# Reading a nanobody interface on a Lentisphaera sigma factor

The target is a probable extracytoplasmic function alternative sigma factor from Lentisphaera, or possibly one domain of it: MEHYTRQTLLQKIKDTHSEDSWNEFVKIYRPYIYHVIRSFGVKHDEIEDYVQNTLLVCWKKLPEFNYEPQKGCFRYWLCRVAKSMVCNHGRKFRRRAELDKKIEIPTMLSPEIEEISDREWIDFITKMAWGNIKTNLSENARLSFEALMEGESLDSISERLSIPRNTISVNKKRITQKMLKEIQQLKRELG

The starting binder is a nanobody of 120 residues: QGQLVESGGGLVQPGGSLRLSCADAGSISGAYHLGWYRQAPGKERELVARITRDGKINYADFVKGRFTISRDNAKSTLYLQMNSLKPEDTAMYYCAKSYDSLGDLWGAYWGQGTRVTVSA

This is the structural model for those sequences.
Amino acid sequence: MEHYTRQTLLQKIKDTHSEDSWNEFVKIYRPYIYHVIRSFGVKHDEIEDYVQNTLLVCWKKLPEFNYEPQKGCFRYWLCRVAKSMVCNHGRKFRRRAELDKKIEIPTMLSPEIEEISDREWIDFITKMAWGNIKTNLSENARLSFEALMEGESLDSISERLSIPRNTISVNKKRITQKMLKEIQQLKRELG
Amino acid sequence: QGQLVESGGGLVQPGGSLRLSCADAGSISGAYHLGWYRQAPGKERELVARITRDGKINYADFVKGRFTISRDNAKSTLYLQMNSLKPEDTAMYYCAKSYDSLGDLWGAYWGQGTRVTVSA
């Protein structure tokens, strides 16, 4: 399956506006959007509605999106759209004419919202890197590393999974280096 | 990106208590993982306790209910209450924060450390 960069995916959306390019956009970026919205502190049972509203606005506005480094990066734009949906929900959605006048995507983020975007971006990239790397690991390497990420001790992992301590330690070092390389690659490709 | 500063270390007799604090000039409420680590001379740094944004808490096996991690987001401070201290708890204690949900294996920010000495 071909790996998309942000530039190539956005260009396909602009050129074709096809369901296929949109579905790929959603597949890649929906997890980031979800966690950004969750970080705004909204009610848990409302998160999915905000995600859907954010994606609908993205569908309408992405063909108009132009990357301008001085206005910030694409993840900040996504975050601005998400924040706009959360703020508009706090007002009456049922009056469509009033919502149309109030739905403006700010050109800049507040420092607080920018911080949320940056930290959720780091987590999003890290999770994707793990997803890419774990498919090439043995079951024992994957399970032991996941346990390490949860904070379980080497002794506990070794006893529970019947994996020698030195094997866990060697794999921890090896997998960490693979993760660092993958994270840097994904930051270049998707940011 | 804020600077983490630990305090509250010192000399204490076995069985005693200390409360460590870690102040962050930034905000700790956004960090995915906040944790305490320790390093004794000649040993590798090891996890003592970790708390996530979602409230999940992990303690190292050697803690055995003696330590309690907590946070105060309004004060941007992470705490470690250490009770029933033993000589083997003697170490440099560090706080760390990480912005990824997979742990502090590669992207953590560290403080300078505070020394805890437990001796008769």

The site is mostly helical. One stretch of the target carries the charged residues Arg119, Glu120 and Asp123, with Arg38 nearby. Its Thr126, Trp130, Phe145, Met149, Met179, Leu180 and Ile183 form a largely nonpolar surface, bordered by Glu150 and a loop from Gly151 to Ser153.

Numbering is sequential along each chain and follows no antibody scheme. All structures and binding changes here are computed predictions, not experimental observations.

## The helix around target Asp123 and Thr126

Q: Does Y32K, in CDR1, bring about stronger binding than that of the starting design?

A: Yes, stronger binding is predicted. Binder Tyr32 only rests against target Asp123, whereas lysine keeps that contact and adds a salt bridge. Pairing opposite charges is the likely benefit, although the pose also shifts and binder Arg53 loses its bridge to target Glu120. This variant becomes the current lead.

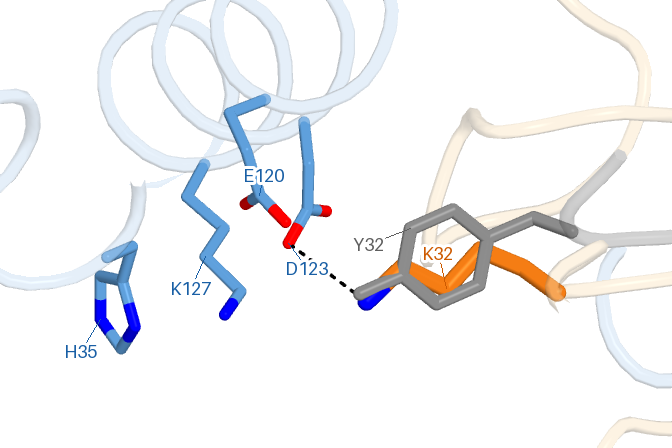
Y32K with target His35, Glu120, Asp123 and Lys127, showing the old side chain in gray, the new one in orange and target residues in blue. In every panel, a dashed line is a polar contact in that particular model; the text counts only contacts that most of the models share.

Q: Would the D100V variant, changed in CDR3, bind the target better or worse than the current lead?

A: Better, by prediction. Both side chains lie against target Thr126, but valine probably suits the spot because it brings no charge to be buried. The pose shifts, and new salt bridges join binder Lys32 to target Glu120 and binder Arg50 to target Glu150. D100V is carried forward.

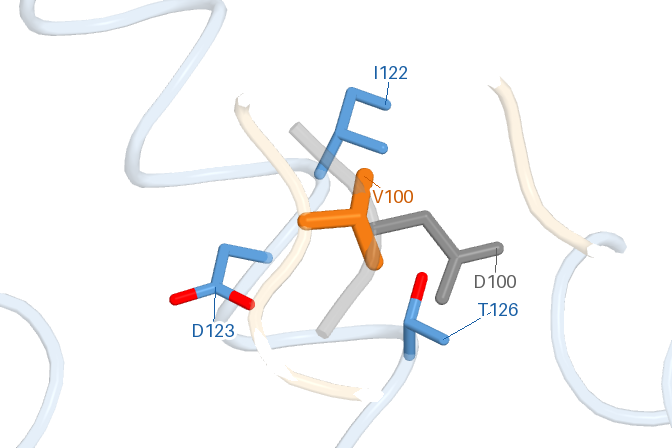
D100V beside target Ile122, Asp123 and Thr126.

Q: Is S101Q, in CDR3, likely to be harmful to binding?

A: Yes, it is predicted to be very harmful. Binder Ser101 hydrogen-bonds to target Asp123 through both backbone and side chain. With glutamine the nanobody sits differently, and the residue meets target Gly151 instead. The longer side chain may not fit the original space, and the lead keeps serine.

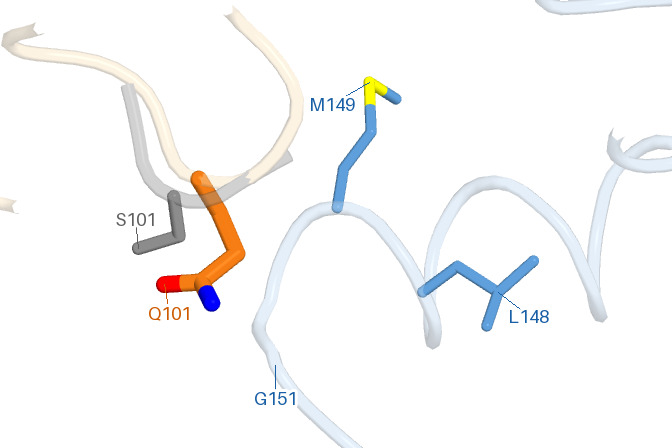
S101Q with target Leu148, Met149 and Gly151, the earlier binder overlaid on the variant's pose.

Q: For binding to the target, is the V100R variant an upgrade or a downgrade?

A: A large predicted downgrade. Binder Val100 sits against target Thr126, but the arginine variant cannot be placed reliably, so there are no new contacts to interpret. With aspartate also ranking below valine, a compact, uncharged residue seems preferred. Valine stays.

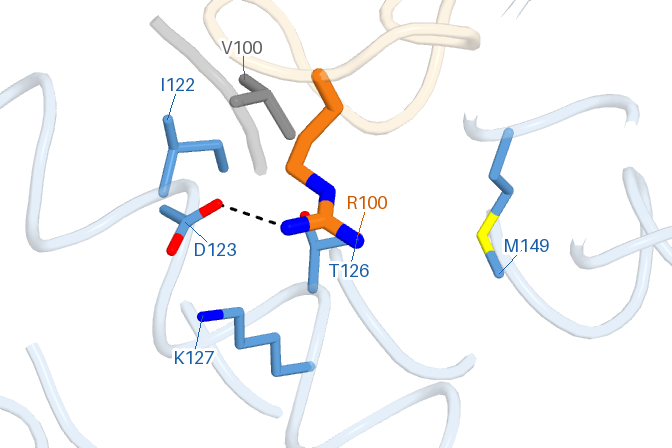
V100R with target Ile122, Asp123, Thr126, Lys127 and Met149.

## Target Glu150 and the acidic patch opposite CDR1

Q: Should I expect D104P, in CDR3, to boost binding?

A: Yes, a large boost is predicted. Binder Asp104 only grazes target Met149, while proline settles against target Glu150. Binder His33 gains packing and a hydrogen bond with that glutamate, and framework Glu44 reaches target Ser153. Proline may steady the loop while removing a negative charge near an acidic residue. D104P joins Y32K/D100V in the current lead.

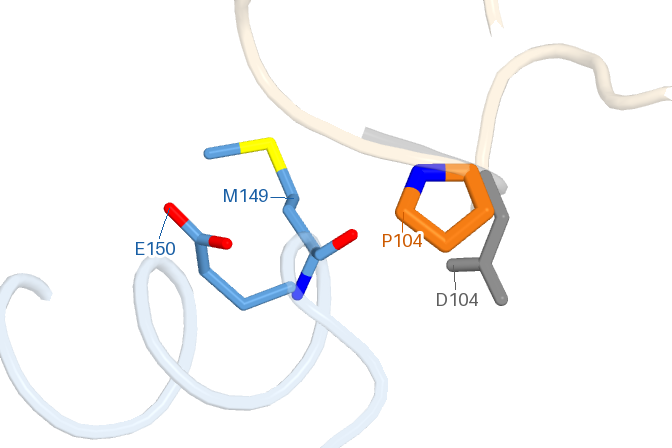
D104P next to target Met149 and Glu150.

Q: Does K32D bring about stronger binding than that of the current lead?

A: No, predicted binding weakens. Binder Lys32 forms salt bridges with target Glu120 and Asp123. Aspartate gives these up and puts a negative charge close to Asp123, presumably turning attraction into repulsion. Lysine is retained.

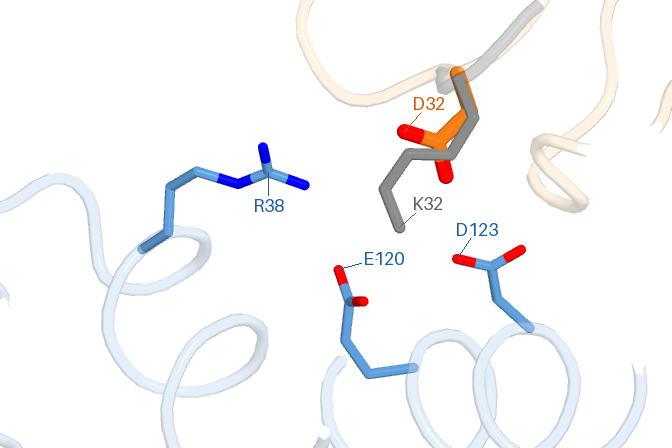
K32D with target Arg38, Glu120 and Asp123.

Q: Would the P104Q variant bind better or worse than the current lead?

A: Worse, in the prediction. Glutamine merely skims target residues Leu148 to Gly151, replacing proline's firmer contact with Glu150, and binder His33 loses its hold on that glutamate. Since glutamine is also neutral, proline's advantage probably involves its ring and restricted backbone as well as any effect of charge. Proline stays.

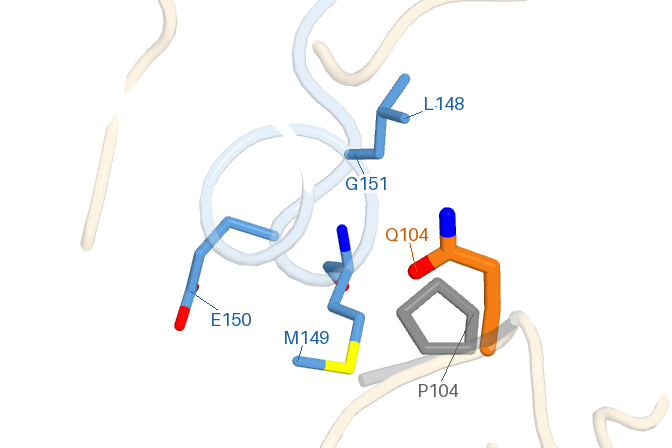
P104Q alongside target Leu148, Met149, Glu150 and Gly151.

## CDR3 between target Met149 and Arg119

Q: Is L105Q likely to be harmful to binding?

A: Yes, harm is expected. Binder Leu105 nestles against target Phe145 and Met149 and makes a backbone-to-backbone hydrogen bond with the latter. Glutamine keeps only a faint touch on Met149, and the pose shifts. A polar amide seems a poor partner for these oily side chains, so leucine remains in the lead.

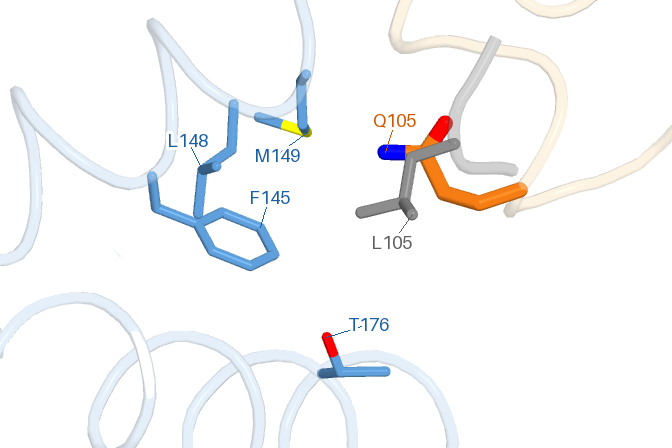
L105Q near target Phe145, Leu148, Met149 and Thr176.

Q: For binding to the target, is Y99R an upgrade or a downgrade?

A: A downgrade, as modelled. Binder Tyr99 leans on target Arg119 and hydrogen-bonds to it, whereas arginine contacts target Ile122 instead. A positive side chain is probably a poor partner for Arg119. The backbone hydrogen bond between binder Leu47 and target Gly151 also disappears, and the replacement is dropped.

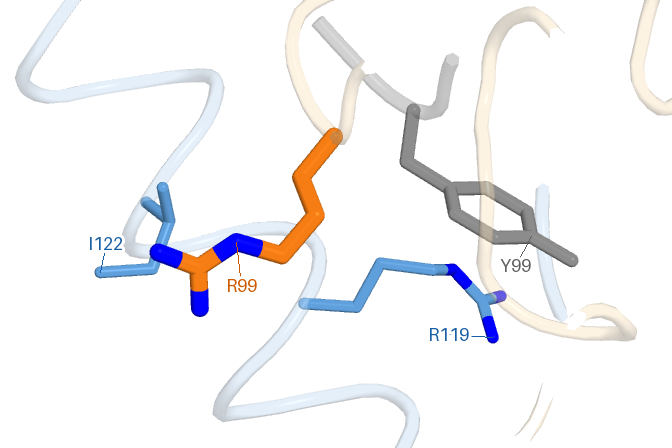
Y99R with target Arg119 and Ile122.

Q: Should I expect G103D to boost binding?

A: No, expect a steep decline. Glycine and aspartate both just brush target Met149, so the local contacts do not explain it. Elsewhere, binder His33 parts from target Glu150 and binder Glu44 from target Ser153. The loop may need glycine's backbone freedom, or tolerate a negative charge poorly. Glycine stays.

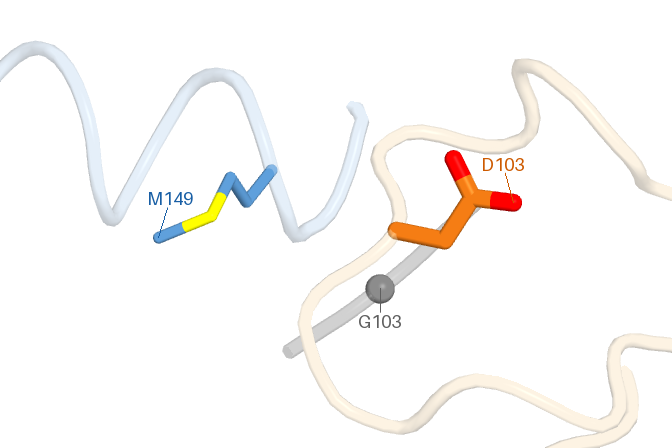
G103D beside target Met149.

Q: Does Y99G give stronger binding than the current lead?

A: No, computed binding weakens. Without its side chain, binder residue 99 loses the packing and hydrogen bond with target Arg119 and scarcely reaches the surface. Together with Y99R, this suggests that tyrosine's contact is useful in itself, and the lead keeps it.

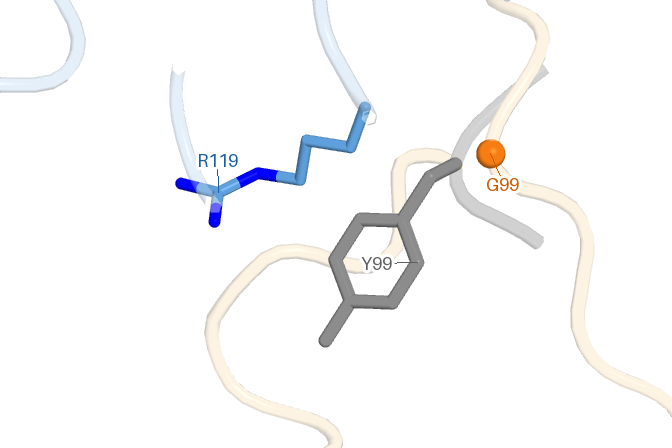
Y99G beside target Arg119.

Q: Would the W106F variant bind better or worse than the current lead?

A: Neither; it is predicted to bind about as well. Binder Trp106 lies among target Thr126, Phe145, Met149, Thr176, Met179, Leu180 and Ile183, and phenylalanine touches all the same residues. The smaller aromatic ring appears sufficient for this mostly hydrophobic pocket. With no clear gain, tryptophan stays.

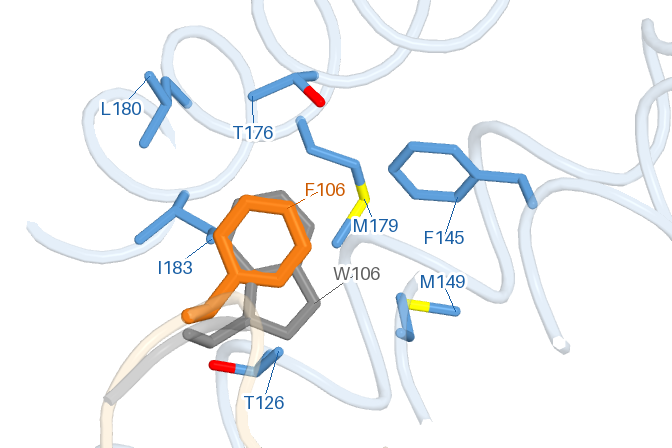
W106F among target Thr126, Phe145, Met149, Thr176, Met179, Leu180 and Ile183.

Q: Is S101G likely to be harmful to binding?

A: No, it is predicted to be neutral. Glycine loses serine's side-chain hydrogen bond to target Asp123 but preserves the backbone one. Set beside S101Q, this implies that small size matters more here than the hydroxyl. The current lead is unchanged.

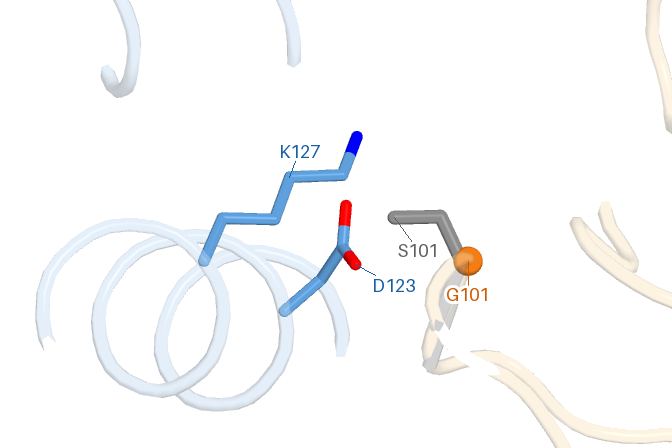
S101G with target Asp123 and Lys127.

Q: For binding to the target, is L105Y an upgrade or a downgrade?

A: Neither; the prediction is a sideways move. Tyrosine preserves leucine's contacts with target Phe145 and Met149, including the backbone hydrogen bond. It also reaches target Lys172 and hydrogen-bonds to Thr176, with no evident net benefit. Nonpolar bulk, which glutamine lacks, seems to be what counts. Leucine is kept.

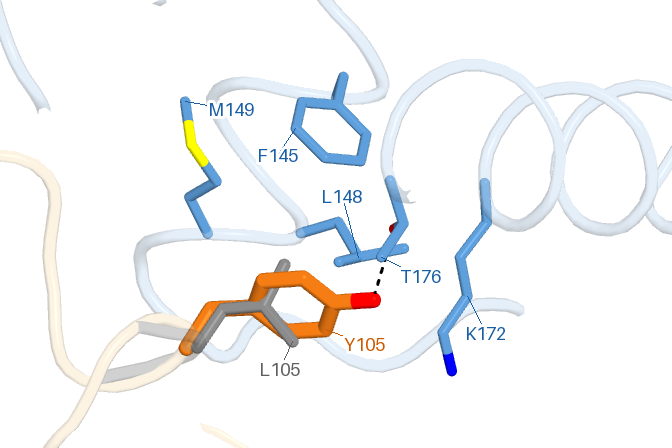
L105Y with target Phe145, Leu148, Met149, Lys172 and Thr176.

## The flanks at target Arg38 and Trp130

Q: Should I expect R53Y, in CDR2, to boost binding?

A: No, a large decline is predicted. Binder Arg53 forms a salt bridge with target Glu120, despite lying near the like-charged target Arg38. Tyrosine rests against Arg38, but the Glu120 bridge goes, as does the one from binder Asp54 to Arg38. Those losses probably outweigh any relief from repulsion. Arginine stays.

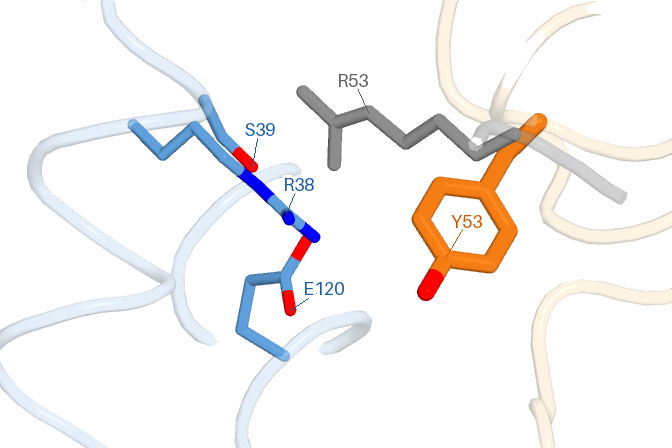
R53Y near target Arg38, Ser39 and Glu120.

Q: Does L102R, in CDR3, bring about stronger binding than that of the current lead?

A: No, modelled binding weakens. Binder Leu102 fits against target Thr126, Lys127, Trp130 and Met149. Of these, arginine keeps only Met149, while forming salt bridges with target Glu146 and Glu150 and approaching the positive Lys134. Binder His33 also loses its contact with Glu150. The new bridges apparently cannot repay these costs, and leucine is retained.

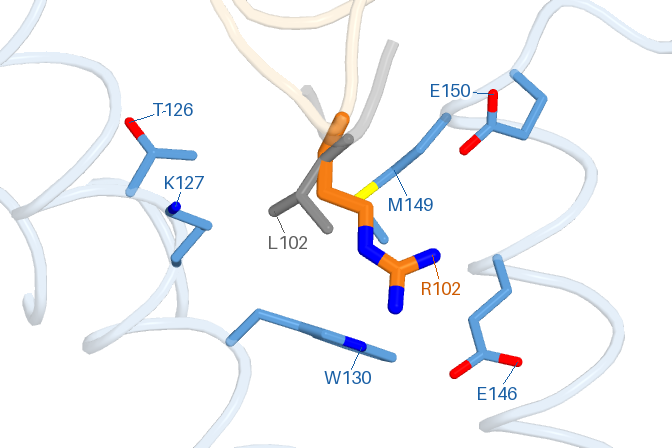
L102R with target Thr126, Lys127, Trp130, Glu146, Met149 and Glu150.

## The interface as a whole

The best design overall is Y32K/D100V/D104P, predicted to bind far better than the start and with a confidently modelled interface: QGQLVESGGGLVQPGGSLRLSCADAGSISGAKHLGWYRQAPGKERELVARITRDGKINYADFVKGRFTISRDNAKSTLYLQMNSLKPEDTAMYYCAKSYVSLGPLWGAYWGQGTRVTVSA

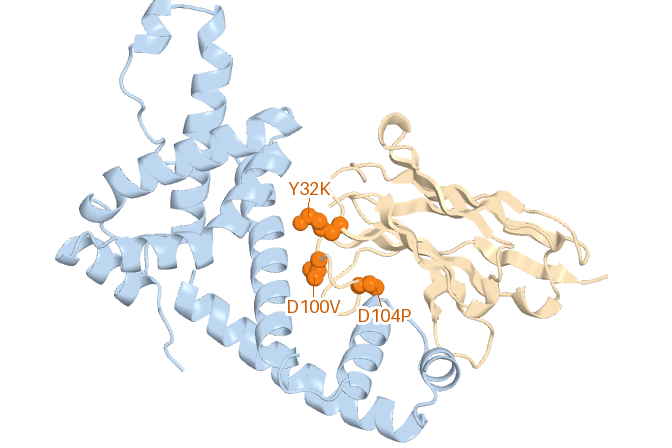
The whole final complex, with the target pale blue, the binder pale orange and the side chains of Y32K/D100V/D104P as orange spheres.

The predictions favor a hydrophobic CDR3 core on the target surface around Thr126, Phe145 and Met149. On the binder, that means a compact nonpolar residue such as valine at 100, leucine at 102, leucine or tyrosine at 105, and tryptophan or phenylalanine at 106. The loop presenting them does best with serine or glycine at 101, glycine at 103 and proline at 104, possibly for reasons of shape.

Around that core, they favor matched polar partners. Binder Lys32 and Arg53 supply positive charge to the target's acidic patch at Glu120 and Asp123, and binder Tyr99 engages target Arg119. Binder Asp54 pairs with target Arg38 and binder His33 with target Glu150, although neither binder position is varied directly.

The predictions argue against aspartate at binder positions 32, 100, 103 and 104, arginine at 99, 100 and 102, and glutamine at 101, 104 and 105. They also disfavor stripping the side chain from Tyr99 or trading Arg53 for tyrosine. An added salt bridge looks worthwhile where it complements the charged rim of the site, but not where it displaces nonpolar packing.